# A minibinder against a Streptomyces RICIN domain-containing protein

The binder covers a mixed surface on a RICIN domain-containing protein from Streptomyces: an exposed strand edge, a hydrophobic patch at the C-terminus, and loops that place an aromatic ring among polar side chains.

Target sequence: MFKISNRALISVSLGALTAITLSTGAASAKPQLYAPITNFKSDTCLSLANGGSTANNVSAILYTCLSGASEQSWEPQGSTYVNLKSGKCLSLADGGSTANGTKAIQYTCNGGPEQSWYLSNGEMVSGKNSNKCLSTQNGGTANNTNVVIYDCNGAPEQQWSWLF

Starting binder, 79 residues: MKIEVEKKIDEKTGKEYLLFQVDNGSIIVVNLDLEPFEEQLEELKEDLKNAKSEYVKEKFELAIKKLEIVIEKHKEIMQ

The two are predicted to dock like this:
């Protein structure tokens, strides 16, 4: 069994289950901690295009980490990463394709494997295809560089950290 | 490295939260527990032990240093 992060366990099992009650009332997820996901090569943040639009299919991009930017704030809830601004999940375009160069996007959380990500030792590995990792397009570091899926290769543009 | 913390109230829900201002971004803590930060610190330390290159080690060392300051500030504001 691969190492399961305590962060992932706490984010999913307790918060999601207690937020989904059979009673009336707005039982929200138990939010814990939203924080930036930073790329080691660029030292910038996982962000959302179009000024941080909340729509489905908005591309994930690199952008300078901004104070107070809720679109750059993510919470791991189990294997999913939920965006604070939109409440949507980090996902893959093109019907959840894992082909190299497929853009990461935000999308309504649906529990699908294209929304599953395992962060370990800096790698954000796809839950849909364990040979694929979150990367920057062409190893780019500039603002608005697309974040994509690509063969895991250990390069700095495929190294990420949540909270810093 | 400059990390500041502010206690705020969400006007719509009345719930308290913490806003950490980190050099180039923000951390938003909706529950006020220290445990999620302490758990992340242990994860980063494990990642540091398993890092395979000096470049990656340096990044995790910096992340650990920043998180330790966040934990310290959290304790101060919650006294």
């Amino acid at each position: 069994m691969f190492k399961i992060s305590n962060r992932a366990l706490i984010s999913v099992s307790l918060g999601a289950l207690t937020a989904i009650t059979l009673s009336t009332g707005a039982a929200s997820a138990k939010p814990q901690l939203y924080a930036p996901i930073t790329n080691f090569k660029s030292d910038t943040c996982l962000s959302l295009a179009n000024g941080g639009s909340t729509a489905n299919n908005v591309s994930a991009i690199l952008y300078t980490c901004l104070s107070g930017a809720s679109e750059q704030s993510w919470e791991p809830q189990g294997s999913t990463y939920v965006n604070l601004k939109s409440g949507k999940c980090l996902s893959l375009a093109d019907g959840g394709s894992t082909a190299n160069g497929t853009k990461a996007i935000q999308y309504t959380c649906n529990g699908g494997p294209e929304q599953s990500w395992y962060l370990s030792n800096g790698e954000m590995v796809s839950g849909k295809n364990s040979n694929k990792c979150l990367s920057t397009q062409n190893g780019g570091t500039a603002n608005n560089t697309n974040v994509v899926i690509y063969d895991c290769n250990g390069a700095p543009e495929q190294q990420w950290s949540w909270l810093f | 490295m400059k990390i500041e913390v502010e206690k705020k109230i969400d006007e719509k829900t009345g719930k308290e939260y913490l806003l950490f201002q980190v050099d180039n971004g923000s951390i938003i803590v909706v529950n006020l527990d220290l445990e999620p930060f302490e758990e992340q610190l242990e994860e980063l330390k494990e990642d540091l032990k398993n890092a395979k290159s000096e470049y990656v080690k340096e990044k995790f060392e910096l992340a650990i240093k920043k998180l330790e300051i966040v934990i310290e500030k959290h304790k101060e504001i919650m006294q």

The binder's third strand and the following loop pair with the backbone of target Gln32 and Tyr34. Its two helices gather around target Leu163 and Phe164, while the start of helix 2 meets target Phe40 and Asp43.

All structures here are computed, and effects on binding are predicted from them rather than measured. Each candidate is made from the best design so far, the parent, and its mutations carry forward only if it improves on that parent.

## The helices

Pro36Asp+Lys66Pro is predicted to be very harmful. In the parent, binder Pro36 grazes target Leu33 and binder Lys66 rests against target Phe164; the candidate cannot be placed reliably on the target. Proline may disrupt helix 2, but the effects of the two mutations cannot be separated.

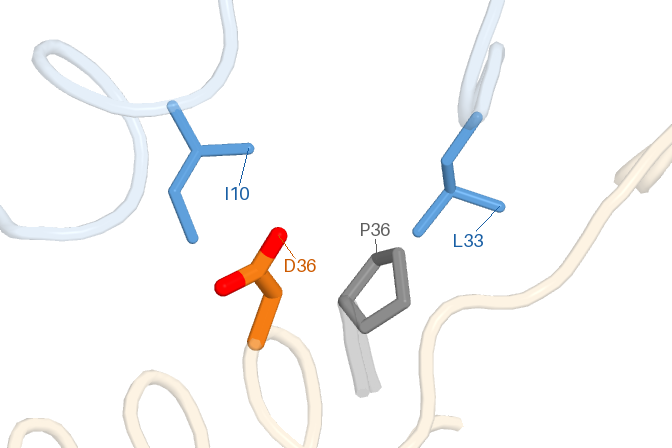
Pro36Asp laid onto the parent's pose near target Ile10 and Leu33, with the old side chain gray, the new one orange and target residues blue. Each close-up shows one of several predicted models, with close polar atoms joined by dashes; some don't hold up in repeat predictions, and the text doesn't count them.

With Tyr55Phe, the modelled interface improves, giving a new parent. This helix 2 residue loses its hydrogen bond to the backbone of target Phe40 but still lies against Phe40 and Pro156, suggesting that the ring matters more than the hydroxyl. Binder Asn31 and Asp33 also gain contact with target Pro31.

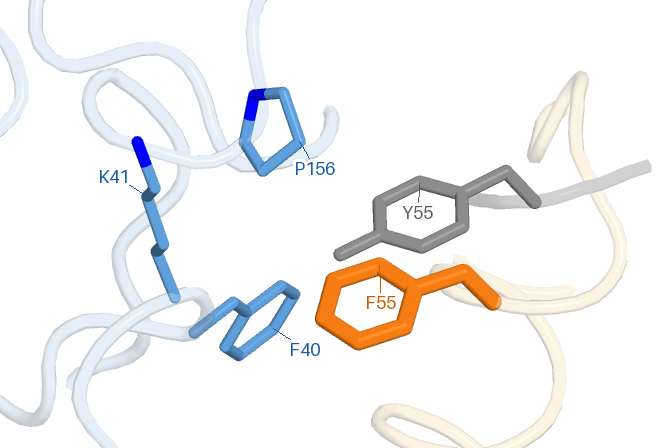
Tyr55Phe beside target Phe40, Lys41 and Pro156.

## The sheet and its adjoining loop

Tyr17Ser+Leu19Thr is predicted to bind more weakly. Neither strand 2 position touches the target consistently, before or after, though binder Asn31 loses contact with target Pro31. Smaller, polar side chains may support the binder's own fold less well.

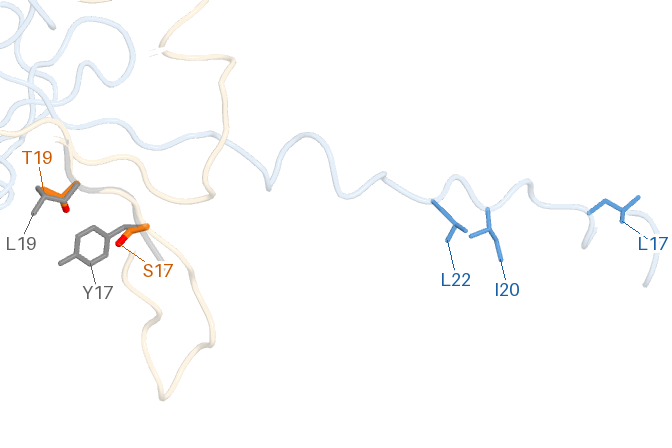
Tyr17Ser+Leu19Thr with target Leu17, Ile20 and Leu22.

Asp33Asn is predicted to be helpful and is kept. The binder loop residue touches target Pro31 in either form, but is now uncharged. The binder repositions, bringing its Asp10 and Tyr17 against target Leu14 and its Ile28 against target Val12. A neutral amide may suit the nonpolar proline ring better than a carboxylate does.

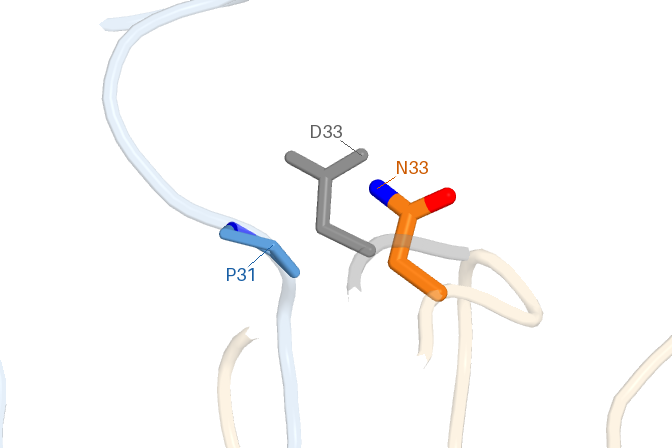
Asp33Asn next to target Pro31.

The modelled interface deteriorates sharply with Glu4Arg+Ile28Met. In strand 1, arginine loses the glutamate's marginal contact with target Arg7. In strand 3, methionine meets target Ala35 and Leu163 instead of Val12 and Leu84, and the backbone hydrogen bond to target Tyr34 disappears as the binder moves. Losing a β-branched residue may loosen the strand pairing, although charge repulsion at position 4 could contribute.

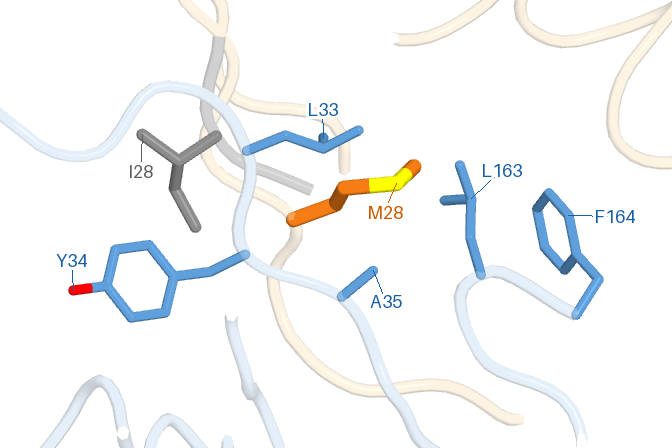
Ile28Met, with the parent laid onto the new pose, near target Tyr34, Ala35 and Leu163.

Val29Tyr makes the modelled interaction weaker. Valine in strand 3 only brushes target Gln32 and Leu33, whereas tyrosine settles against Leu33. The binder shifts and loses contact with target Val12 and Leu14, so the bulky ring may be hard to accommodate.

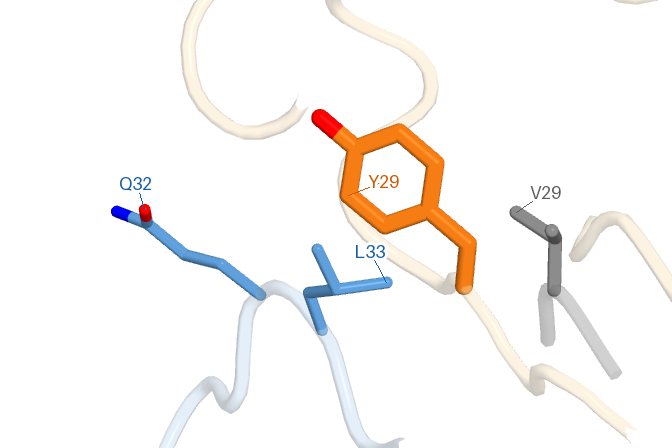
Val29Tyr beside target Gln32 and Leu33.

## Around target Leu33 and Phe40

Phe37Ile+Phe55Glu is predicted to bind much more weakly. In helix 1, isoleucine still touches target Leu33 but no longer reaches Leu163. In helix 2, glutamate loses target Pro156 and scarcely meets Phe40. Both mutations remove aromatic packing, so either could account for the decline.

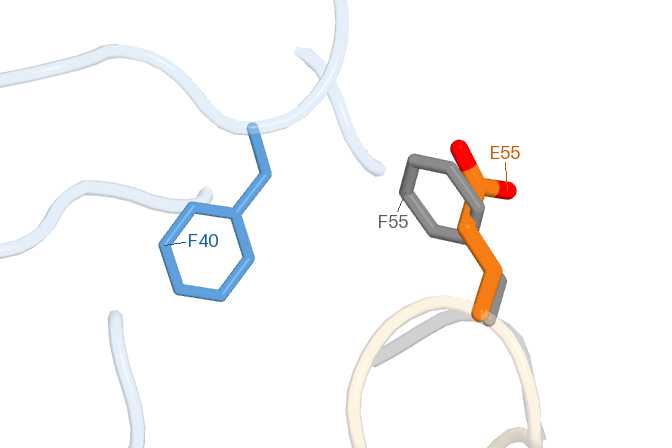
Phe55Glu near target Phe40, with the parent laid onto the new pose.

The modelled interaction gets stronger with Val29Leu+Val56Thr, and both carry forward. Leucine makes fuller contact with target Leu33 than valine does. Threonine, similar in shape to valine, turns a packing contact with target Gln159 into a hydrogen bond. Binder Ser26 and Asn50 gain hydrogen bonds to target Ser73 and Asn121, respectively. Neither mutation can be credited alone. The target Val12 and Leu14 contacts vanish here too, so they appear dispensable.

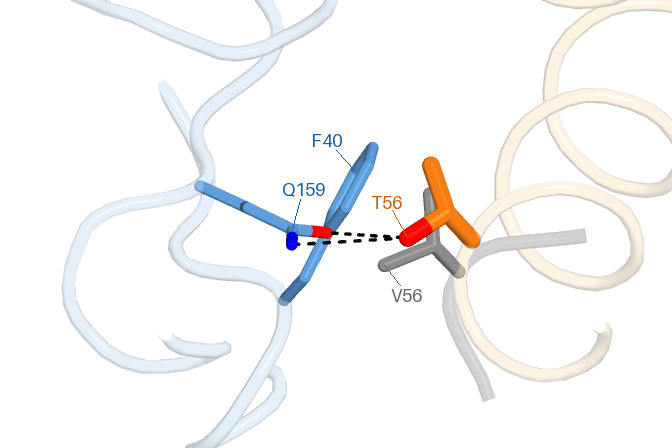
Val56Thr with target Phe40 and Gln159.

Lys59Glu is predicted to be harmful. The helix 2 side chain still lies against target Phe40, but loses the hydrogen bond to its backbone and the salt bridge to target Asp43. The hydrogen bonds just gained by binder Ser26, Asn50 and Thr56 also go. Repulsion between glutamate and aspartate is a likely cause.

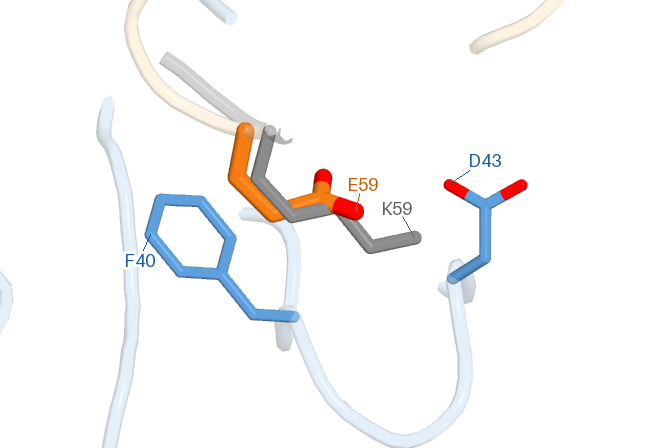
Lys59Glu beside target Phe40 and Asp43.

## The helical face, from target Phe164 to Phe40

With Lys66Val, the modelled interface deteriorates severely. The parent's lysine lies against target Phe164, while the candidate has no dependable bound arrangement. Valine is shorter and less suited to a helix, so lost reach or a less stable helix 2 may be responsible.

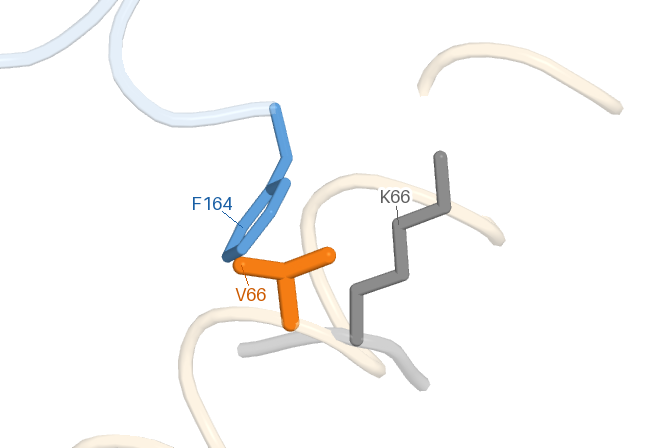
Lys66Val laid onto the parent's pose beside target Phe164.

Phe55Lys is predicted to bind more weakly. The ring's contacts with target Phe40 and Pro156 disappear, and lysine finds no lasting partner. A flexible, charged chain seems a poor substitute on this nonpolar patch.

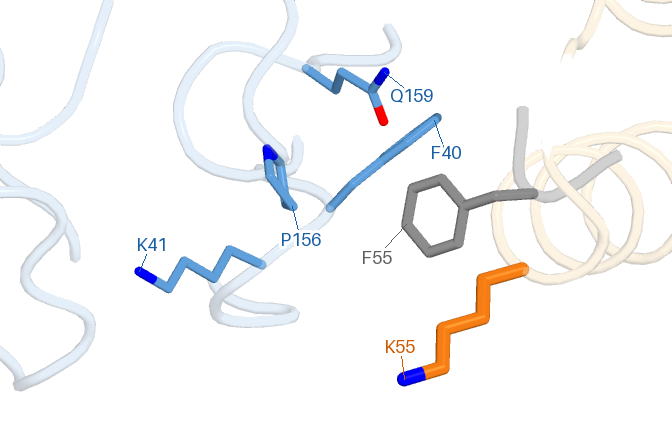
Phe55Lys with target Phe40, Lys41, Pro156 and Gln159.

Leu44Phe is predicted to bind more tightly and becomes the parent. Leucine in helix 1 only skims target Ser161 and Leu163, whereas phenylalanine reaches target Phe164. The binder shifts, giving up hydrogen bonds to target Ser73 and Trp162 and contact with Leu84. The new aromatic packing plausibly outweighs these losses.

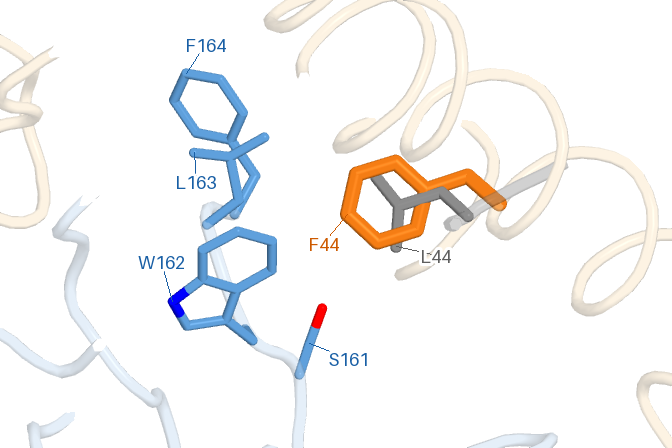
Leu44Phe near target Ser161, Trp162, Leu163 and Phe164.

Lys59Arg leaves the modelled interaction about as strong, so lysine stays. Arginine preserves the salt bridge to target Asp43 and the packing against Phe40. It adds a hydrogen bond to the Phe40 backbone that this parent lacks, while binder Phe55 loses target Pro156. Either positive side chain appears to serve.

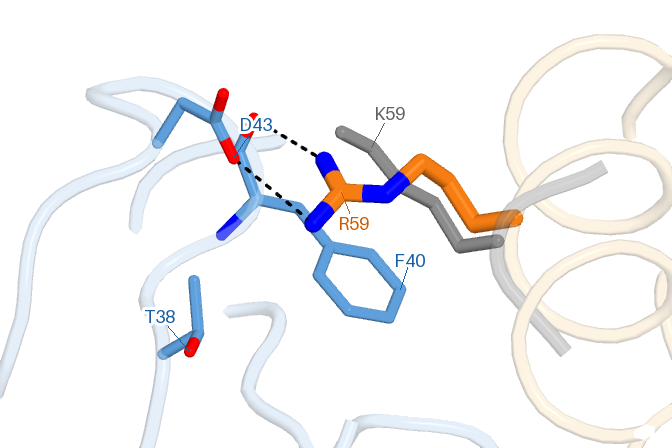
Lys59Arg with target Thr38, Phe40 and Asp43.

## The loop before strand 3

Gly25Ser is predicted to be harmless but no help, and is not kept. Both residues make only glancing contact around target Pro36, Cys65 and Ser67. Neighbouring binder Asn24 trades packing against target Cys65 for backbone hydrogen bonds to Leu66 and Ser67, apparently an even exchange.

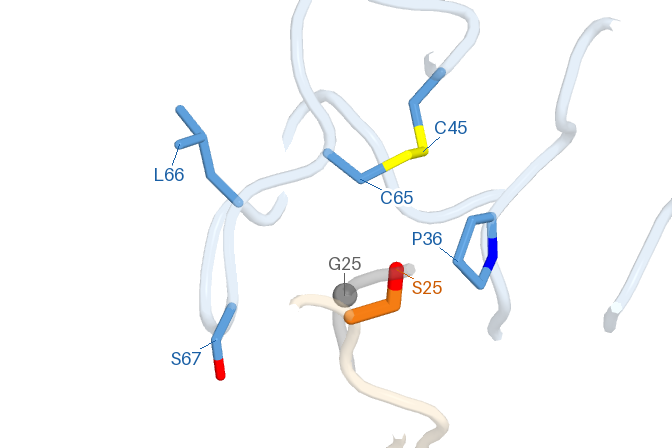
Gly25Ser among target Pro36, Cys45, Cys65, Leu66 and Ser67.

## Helix 2 and the sheet

The modelled interaction gets much weaker with Leu67Tyr. Leucine touches target Leu163 and Phe164; tyrosine keeps Leu163 but leaves Phe164 for Trp162, hydrogen-bonding to its backbone. Binder Phe44 also loses target Phe164, and binder Gln40 loses target Leu163. The larger side chain probably pushes this cluster apart.

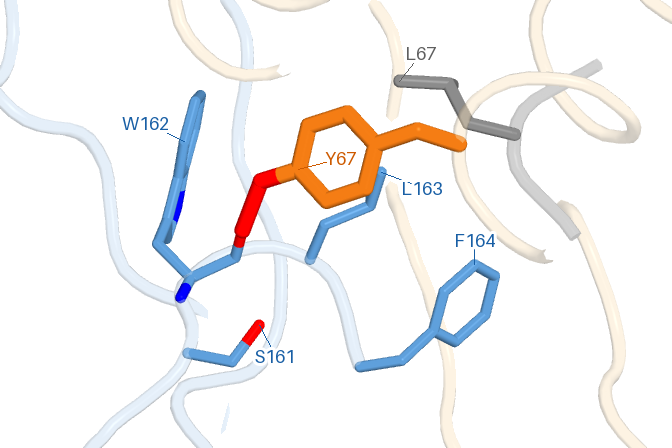
Leu67Tyr beside target Ser161, Trp162, Leu163 and Phe164.

Ile28Leu+Val70Pro is predicted to be strongly harmful. Leucine retains contact with target Ile20 and the backbone bond to Tyr34, adding packing against Leu22 and Tyr34. Proline still touches target Phe164, but binder Val22 no longer does, and binder Val30 loses target Tyr34. Distortion of helix 2 by proline is plausible, though neither mutation is tested alone.

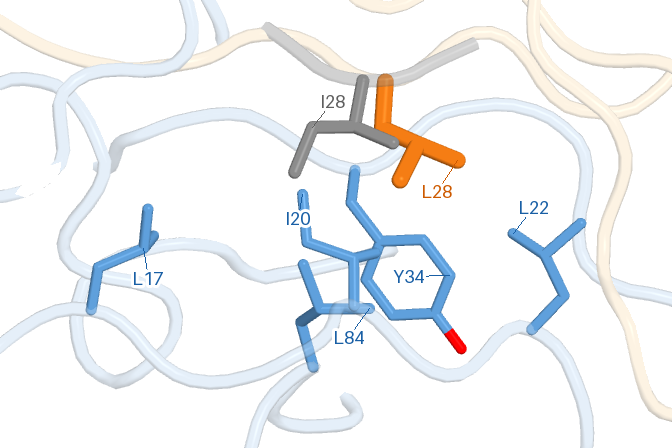
Ile28Leu with target Ile20, Leu22 and Tyr34.

With Glu6Asp, the modelled interface is essentially unchanged, and the parent stands. Neither side chain at this strand 1 position has a persistent target contact, which may explain why shortening it matters little.

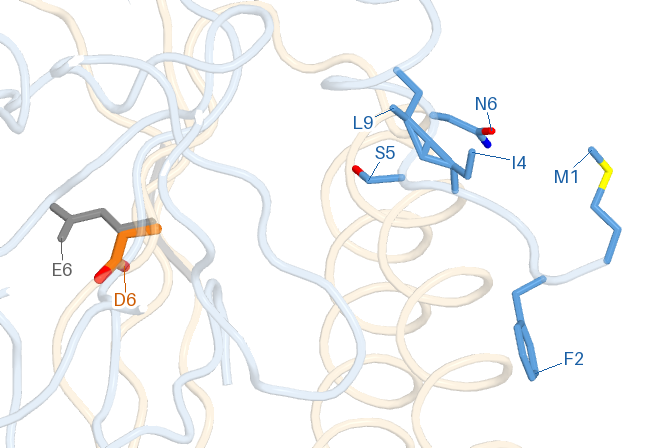
Glu6Asp with target Met1, Phe2, Ile4, Ser5, Asn6 and Leu9.

## The whole interface

The best design carries Val29Leu+Asp33Asn+Leu44Phe+Tyr55Phe+Val56Thr. It is predicted to bind much more tightly than the starting binder, and its interface is modelled with confidence.

Final sequence: MKIEVEKKIDEKTGKEYLLFQVDNGSIILVNLNLEPFEEQLEEFKEDLKNAKSEFTKEKFELAIKKLEIVIEKHKEIMQ

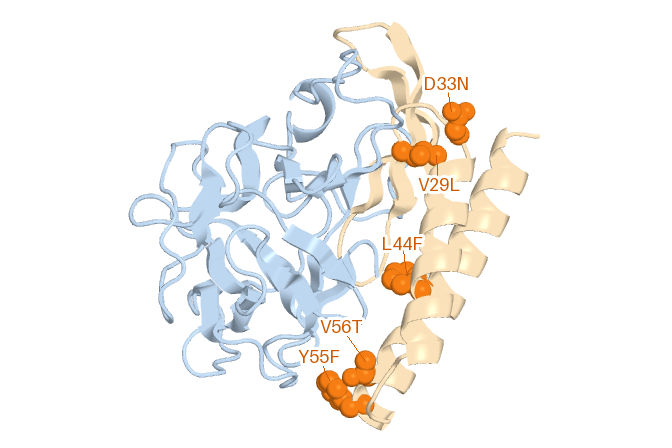
The final complex, with the target pale blue, the binder pale orange and side chains that differ from the start as orange spheres.

The predictions favor a hydrophobic enclosure for target Leu163 and Phe164, built from binder Ile27, Phe37, Phe44, Leu67 and Val70, with the long chain of Lys66 alongside. They also favor backbone pairing from binder Ile28 and Val30 to target Tyr34 and Gln32, with a neutral amide at binder position 33.

Around target Phe40, the preferred binder has a nonpolar ring at 55 and a positive charge at 59 facing target Asp43. Binder Leu29 against target Leu33 and binder Thr56 bonded to target Gln159 are supported as a pair.

On the binder, the predictions argue against charge at 55, an acid at 59, tyrosine at 29 or 67, valine at 66 and, less certainly, proline within helix 2.